Side-chain replacements in a nanobody directed at filamin-A

The target is filamin-A from a flatworm (Platyhelminthes), possibly a single domain of the protein: MVTGPQRSMGYSQADAVTCSGAGLTQAYIGATNSFTVNAQNAGNDVLYVGVSGPVVPCEEVNIKHLGDNLFGVQYSVRDRGRHYIMVKWGETHIPGSPFIVDVI

The starting binder is a nanobody of 114 residues: QVQLVESGGGLVQVGGSLRLSCVVSGSNVRLLIMGWYRQAPGKRREMVADITSDGRTRYAGSVKGRFTISRDNAKKTSYLQMNNVKPEDTGVYYCRLISDDDYWGQGTQVTVSS

Co-folded model of the target and the binder:
């Protein structure tokens, strides 16, 4: 792990990534559930998003680049119950990940 | 590197009990969510139980009240206590660790016989 604030330029800044959108707090079967990931101040890395449901381990997720390290995320769920939404910048979970979303 | 080692599987009679264990090996691994899934012949792999780092649990409806998940963070271990087992509980049980990566064990067979 690269050490704290004295690191050289170019390190991943997962703690600078933010997320927003209704899909981080609630989700519905049969709907397109969505949120936005803002990594504009987080350096250059790769966005990973995973959704784990209460029956199946993985749900379908689509990520679109909106430019300038801004991403639109859409996901589907098939079962009622607790889902985990994992959002990582490179190898590191962003603040708040895994997010918990209860599907009603 | 991270490895998940399952133990405790085998043959158990209907109504009996069995305890599965999953030990996580490797350094610098965050134990975010530890869980168990199972796969019966001809069916997809499905969640049985999991537990978050702060102790919140999920259970499949078919095992609620009969199975208990727990974890020992000092030993990097999750446990699945299976009580009052039924023929429908037969399958391969896989431990899962949600960490910075998503890890799976090799699976252990549980066979419930009458």
């Amino acid at each position: 792990m690269v050490t704290g604030p004295q690191r050289s330029m170019g390190y991943s800044q997962a703690d600078a990534v933010t997320c927003s959108g209704a899909g981080l707090t609630q989700a519905y079967i049969g709907a397109t559930n969505s949120f936005t990931v803002n990594a504009q101040n987080a350096g250059n890395d790769v966005l990973y998003v995973g959704v784990s449901g209460p029956v199946v381990p993985c749900e379908e997720v689509n990520i679109k680049h909106l430019g300038d390290n801004l991403f639109g995320v859409q996901y589907s769920v098939r079962d009622r119950g607790r889902h985990y939404i994992m959002v990582k910048w490179g190898e590191t979970h962003i603040p708040g990940s895994p997010f918990i979303v209860d599907v009603i | 590197q991270v490895q998940l080692v399952e133990s405790g599987g085998g043959l158990v009679q209907v109504g009996g009990s069995l305890r599965l264990s999953c030990v996580v090996s490797g350094s610098n691994v965050r134990l975010l969510i530890m869980g168990w899934y199972r796969q019966a012949p001809g069916k997809r792999r499905e969640m049985v139980a999991d537990i978050t780092s702060d102790g919140r649990t999920r259970y499949a409806g078919s095992v609620k009240g009969r199975f208990t998940i727990s974890r020992d963070n000092a030993k990097k271990t999750s446990y699945l206590q299976m009580n009052n087992v039924k023929p429908e509980d037969t399958g391969v049980y896989y431990c899962r660790l949600i960490s910075d990566d998503d890890y799976w064990g090799q699976g252990t067979q549980v066979t419930v016989s009458s």

The site is a face of the target formed by strand residues Tyr48, Val49, Gly50, Ser52, Arg82, Tyr84, Met86, Lys88 and Ile100, together with loop residues His93, Gly96, Ser97 and Pro98. The starting nanobody meets the target through its three complementarity-determining regions (CDRs) and several framework residues. Both chains are numbered sequentially, with no antibody numbering scheme. All structures and binding outcomes here are computed predictions, not measurements. Each mutant is compared with the parent sequence, meaning the best design up to that point.

Mutant 1. D100F, in CDR3, is predicted to impair binding. The binder's Asp100 hydrogen-bonds through its backbone to target Lys88. Phenylalanine keeps that backbone but removes a negative charge near the lysine, which may be the cost. The mutant has no reliable pose in which to check this, and the parent sequence stands.

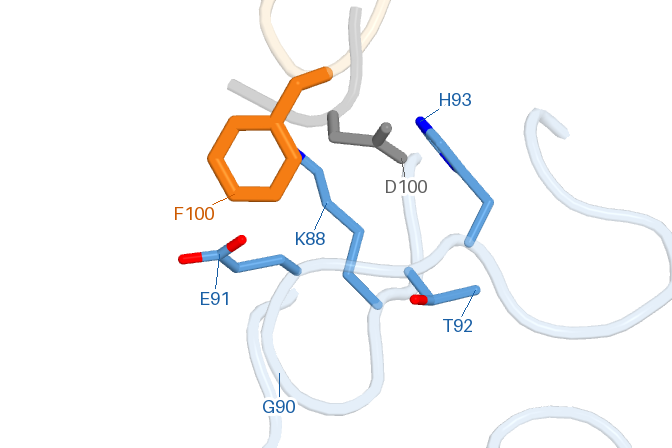
D100F is shown with target Lys88, Glu91 and His93, with the old side chain gray, the new one orange and target residues blue. Throughout, dashed lines are the polar contacts of just the one model drawn; the text goes by what most predictions agree on, which may be fewer bonds.

Mutant 2. R30L in CDR1, with D50M and R56Y in CDR2, gives a predicted loss. In the parent sequence, Arg30 only grazes target His93, Asp50 lies against and hydrogen-bonds to target Tyr84, and Arg56 sits near the like-charged target Arg82. Any relief of that repulsion may be outweighed by losing the hydrogen bond, but the mutant's placement is uncertain and the three effects cannot be separated.

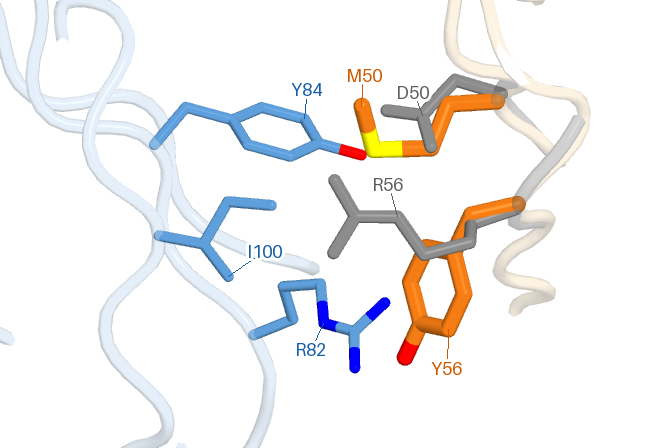
R56Y and D50M are laid onto the parent pose near target Arg82, Tyr84 and Ile100.

Mutant 3. R58F in CDR2, with S99D and D100F in CDR3, is predicted to improve binding greatly. The pose shifts. Binder Arg58 had hydrogen-bonded to the backbone of target Gly53 and Arg82; Phe58 instead packs against target Arg82 and Ile100. Asp99 contacts and hydrogen-bonds to target His93, which Ser99 had bonded through its backbone. Phe100 gives up the backbone bond to target Lys88 and settles against Tyr48, Val49, Gly50, Met86, Lys88 and His93, a broad surface that suits a flat, nonpolar ring.

Elsewhere, binder Leu32 reaches target Met86, Arg56 bonds to the backbone of target Pro98, and Asp102 meets target Pro57. The framework contacts of binder Tyr37 with Pro57 and Met47 with Pro54 disappear, as does the salt bridge from binder Asp101 to Lys88. Since D100F alone was unfavorable, its effect appears to depend on the accompanying changes. All three are carried into the new parent sequence.

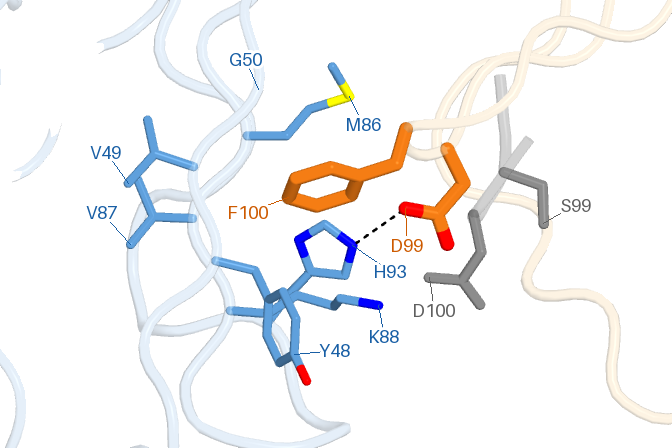
D100F and S99D are shown with target Tyr48, Met86, Lys88 and His93, the old binder laid onto the new pose.

Mutant 4. Combining R30I, D50I and T52V is predicted to destabilize the complex. In the parent sequence, binder Arg30 rests on target His93, Asp50 bonds to Tyr84, and CDR2 residue Thr52 rests on Pro98. The mutant docks differently: Ile50 meets target Leu66, Val52 brushes target Thr36, and Ile30 has no consistent partner. Making these positions more hydrophobic together does not preserve the interface, and the set is discarded.

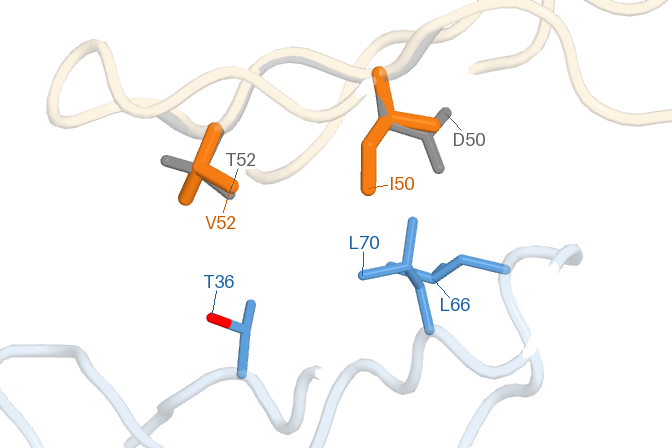
D50I and T52V are shown with target Thr36, Leu66 and Leu70, the old binder laid onto the new pose.

Mutant 5. The reversion D99S brings a predicted loss. Binder Asp99 both touches and hydrogen-bonds to target His93, whereas serine scarcely reaches it. The longer, charged side chain is probably the better partner for the imidazole ring. This single replacement shows that Asp99 contributes in its own right, and it is retained.

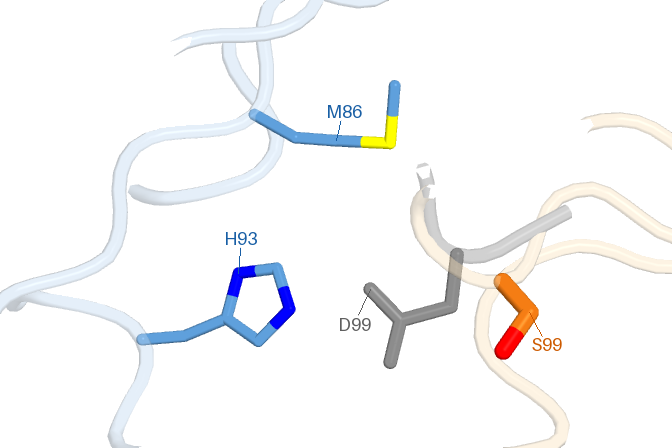
D99S is shown beside target Met86 and His93.

Mutant 6. R30L, D50M and I98V together are predicted to impair binding severely. They alter the binder's contacts with target His93, Tyr84 and Met86, respectively, and no dependable pose results. Methionine cannot reproduce the hydrogen bond of Asp50, and valine shortens the CDR3 side chain that meets Met86. Either could matter, but neither is tested alone here.

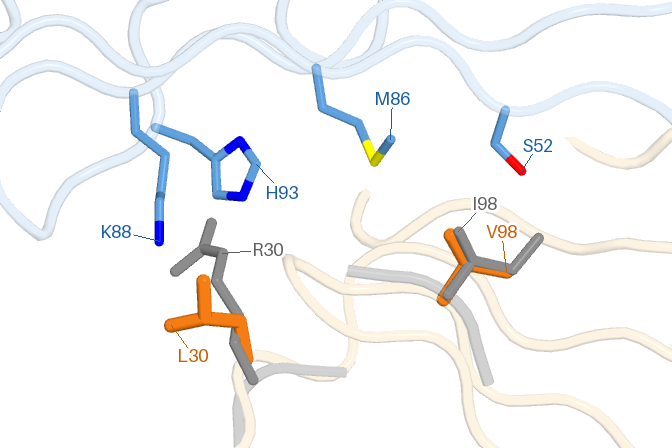
I98V and R30L are laid onto the parent pose near target Ser52, Met86, Lys88 and His93.

Mutant 7. F58L is predicted to stabilize the complex. Binder Leu58 keeps the contacts that phenylalanine made with target Arg82 and Ile100 and adds one with Tyr84. Nearby, binder Asp50 gains a salt bridge to Arg82. A smaller, branched side chain may fit among these residues more easily than a rigid ring. Leu58 joins the parent sequence.

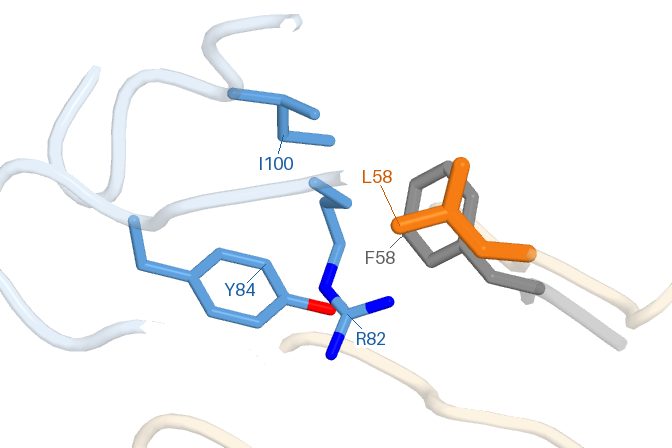
F58L is shown with target Arg82, Tyr84 and Ile100.

Mutant 8. A large predicted loss follows L32V and I33Y in CDR1, made together with F100L. In the parent sequence, Leu32 lies against target Met86, His93 and Pro98, Ile33 against Tyr84 and Pro98, and Phe100 across the surface around Gly50. Shrinking two of these side chains and enlarging the other plausibly spoils the fit, although the mutant cannot be placed with confidence and no one change can be blamed.

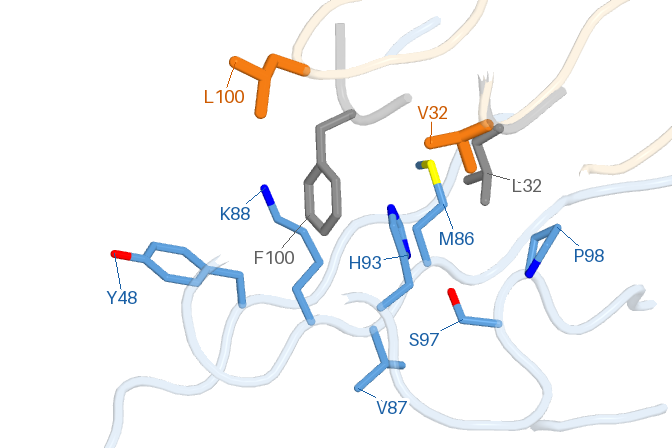
F100L and L32V are laid onto the parent pose near target Tyr48, Met86, Lys88, His93 and Pro98.

Mutant 9. R56L is predicted to destabilize the complex markedly. Binder Arg56, which began near a like charge, now hydrogen-bonds to the backbone of target Pro98 and lies along Ile100. Leucine is shorter and has no side-chain donor. The mutant's pose is unresolved, but the result suggests that arginine's reach and polar tip both have a use here, so Arg56 stays.

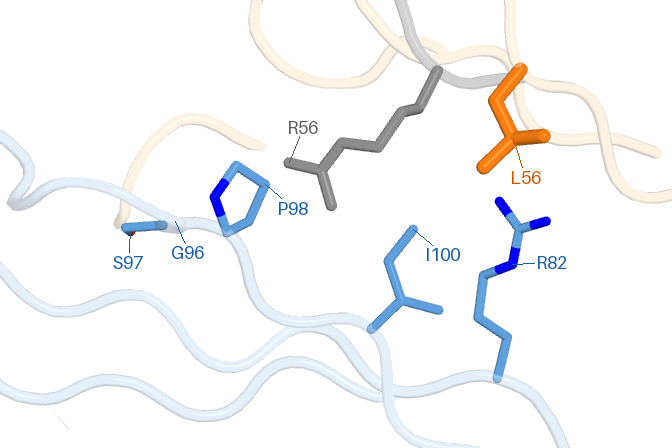
R56L is shown with target Arg82, Ser97, Pro98 and Ile100.

Mutant 10. With I33R, the predicted loss is large. Binder Ile33 packs against the rings of target Tyr84 and Pro98. Arginine would bring a long, charged chain to this largely nonpolar spot, not far from target Arg82, which may explain why no convincing pose emerges.

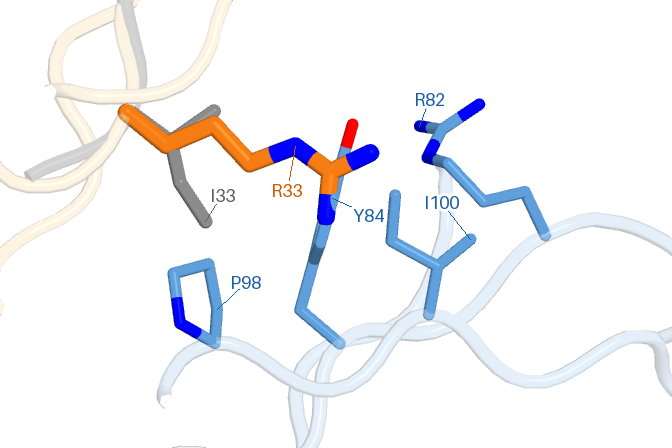
I33R is laid onto the parent pose near target Arg82, Tyr84, Pro98 and Ile100.

Mutant 11. I33S, D50S and F100W are together predicted to impair binding greatly. The nanobody leaves its contacts with target Tyr84, Pro98 and the Gly50 surface and docks elsewhere. Ser33 grazes target Ser20, Ser50 bonds to target Gln40, and Trp100 lies on target residues 62 to 64 and 72 to 74, with a backbone bond to Lys64. Extensive tryptophan contacts on another surface evidently do not compensate, though the effect of F100W alone is unknown.

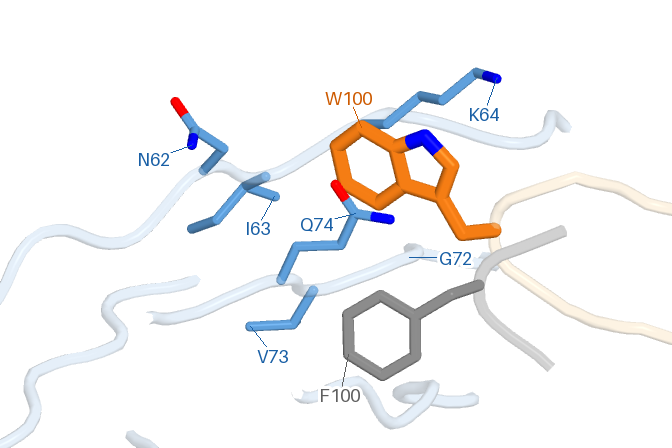
F100W is shown with target Asn62, Ile63, Lys64, Val73 and Gln74, the old binder laid onto the new pose.

Mutant 12. D99H produces a large predicted loss and leaves the pose in doubt. Histidine can form hydrogen bonds, but it is bulkier than binder Asp99 and lacks its negative charge. Taken with the serine result, this suggests that target His93 prefers a carboxylate to a merely polar neighbor.

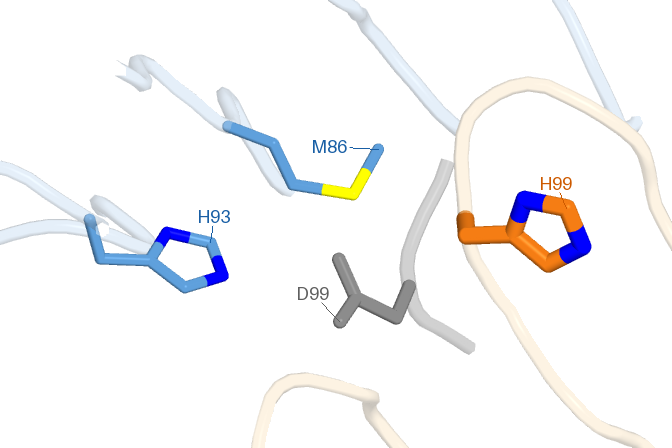
D99H is shown beside target Met86 and His93.

Mutant 13. The reversion F100D is predicted to destabilize the complex severely, and no firm pose is found. A short, charged aspartate cannot cover target Tyr48, Val49, Gly50 and Met86 as the binder's ring does, even with target Lys88 nearby. The phenylalanine that was a liability in the starting design thus appears essential in the shifted pose. The value of a residue depends on its context.

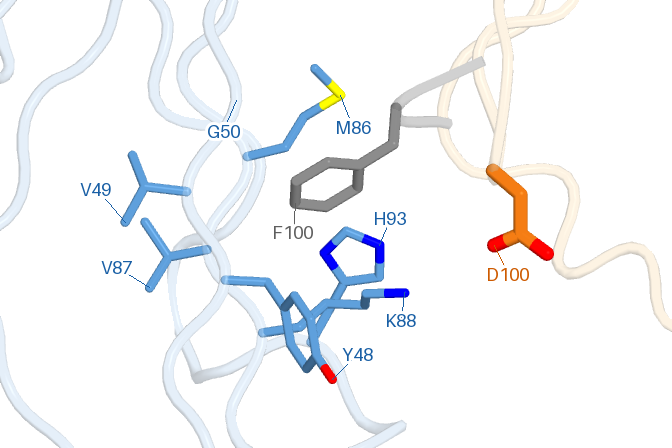
F100D is laid onto the parent pose near target Tyr48, Gly50, Met86, Lys88 and His93.

Mutant 14. D50Q is predicted to impair binding sharply. Binder Asp50 forms a salt bridge with target Arg82 and a hydrogen bond with Tyr84. Glutamine is still polar, but it is neutral and longer by a methylene group, and the mutant has no well-defined pose. Charge, length or both seem to matter, consistent with the earlier losses in mutants that changed this position.

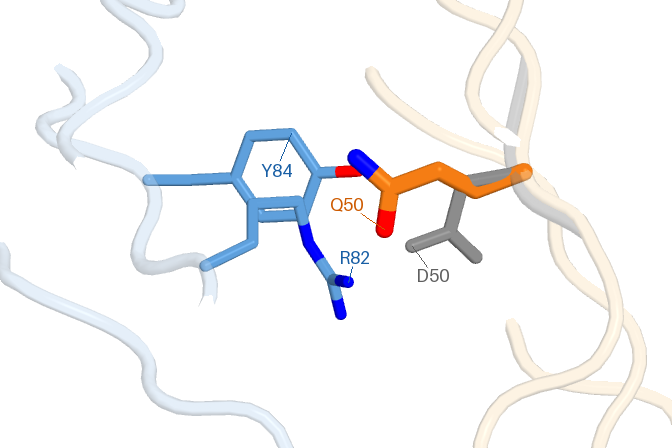
D50Q is laid onto the parent pose near target Arg82 and Tyr84.

Mutant 15. For R96W, in CDR3, the result is a large predicted loss. Binder Arg96 hydrogen-bonds to the backbone of target Gly53, although it lies near the positive charge of target Arg82. Tryptophan removes the repulsion but may lose the bond or crowd the interface. Without a trustworthy pose, these explanations cannot be distinguished.

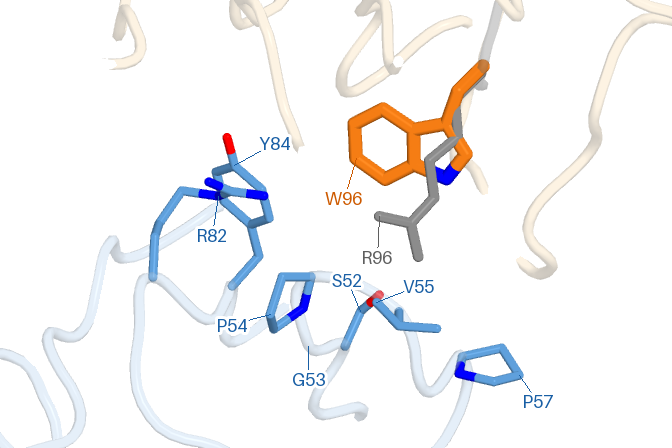
R96W is laid onto the parent pose near target Ser52, Gly53, Pro57, Arg82 and Tyr84.

Mutant 16. R30Y is predicted to improve binding. Binder Tyr30 rests on target His93, as arginine did, and an aromatic ring may pair better with the imidazole. The contacts do not fully explain the gain, because the salt bridge from binder Asp50 to Arg82 is lost, along with the contacts of binder Ile98 with Met86 and Asp102 with Pro57. The mutant becomes the parent sequence.

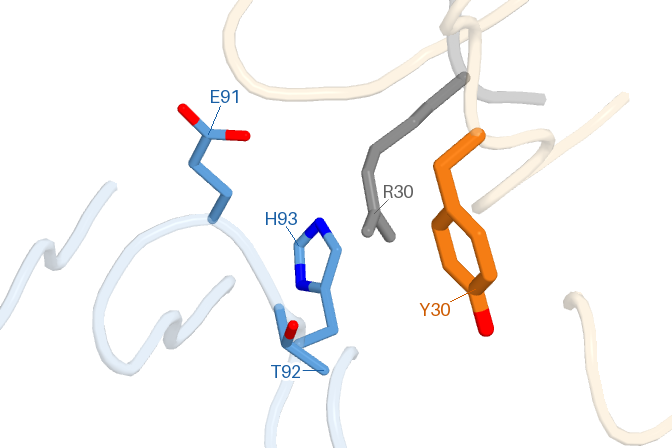
R30Y is shown with target Glu91, Thr92 and His93.

Mutant 17. I33Q is predicted to destabilize the complex greatly. Glutamine would put a polar amide where binder Ile33 meets target Tyr84 and Pro98, and the mutant cannot be positioned reliably. That a neutral replacement fares poorly, as arginine did, points to a need for compact, nonpolar packing. Ile33 is kept.

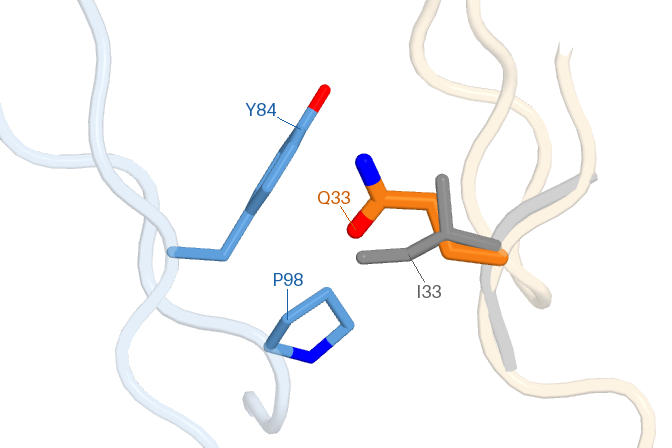
I33Q is laid onto the parent pose near target Tyr84 and Pro98.

The best design overall is mutant 16, which differs from the start by R30Y, R58L, S99D and D100F. It has a confidently modelled interface and is predicted to bind far better than the starting nanobody.

Its sequence is: QVQLVESGGGLVQVGGSLRLSCVVSGSNVYLLIMGWYRQAPGKRREMVADITSDGRTLYAGSVKGRFTISRDNAKKTSYLQMNNVKPEDTGVYYCRLIDFDDYWGQGTQVTVSS

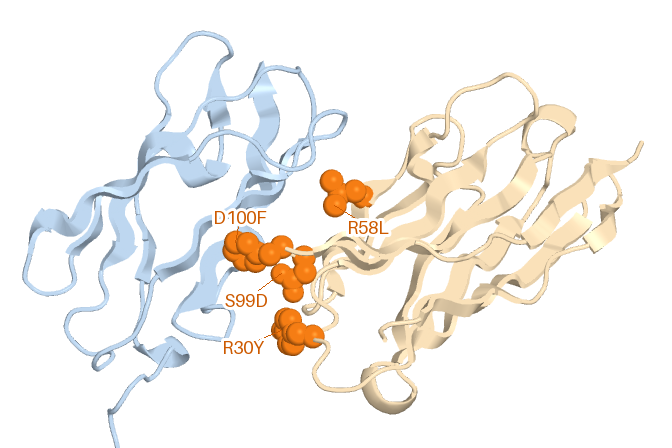
The whole final complex is shown with the target pale blue, the binder pale orange and the side chains that differ from the start as orange spheres.

For this target, the predictions favor nonpolar packing supported by a few well-placed hydrogen bonds. In CDR3, they favor phenylalanine at binder position 100, covering the target surface from Tyr48 and Gly50 to Met86 and Lys88, together with aspartate at 99 bonding to His93. In CDR1, they favor tyrosine at 30 against His93 and isoleucine at 33 against Tyr84 and Pro98. Leu32 adds packing on Met86, His93 and Pro98, though it is never varied alone. In CDR2, they favor aspartate at 50 bonding to Tyr84, arginine at 56 reaching the Pro98 backbone, and leucine over phenylalanine at 58, among Arg82, Tyr84 and Ile100.

The predictions disfavor polar or charged residues at binder position 33, exchanging either Asp50 or Asp99 for the neutral residues tried, and returning to aspartate at 100 in this pose. They also disfavor leucine at 56 and tryptophan at 96, even though Arg96 is not among the final design's main contacts. Added hydrophobicity is favored only where the side chain fits the target's surface and leaves the key hydrogen bonds in place.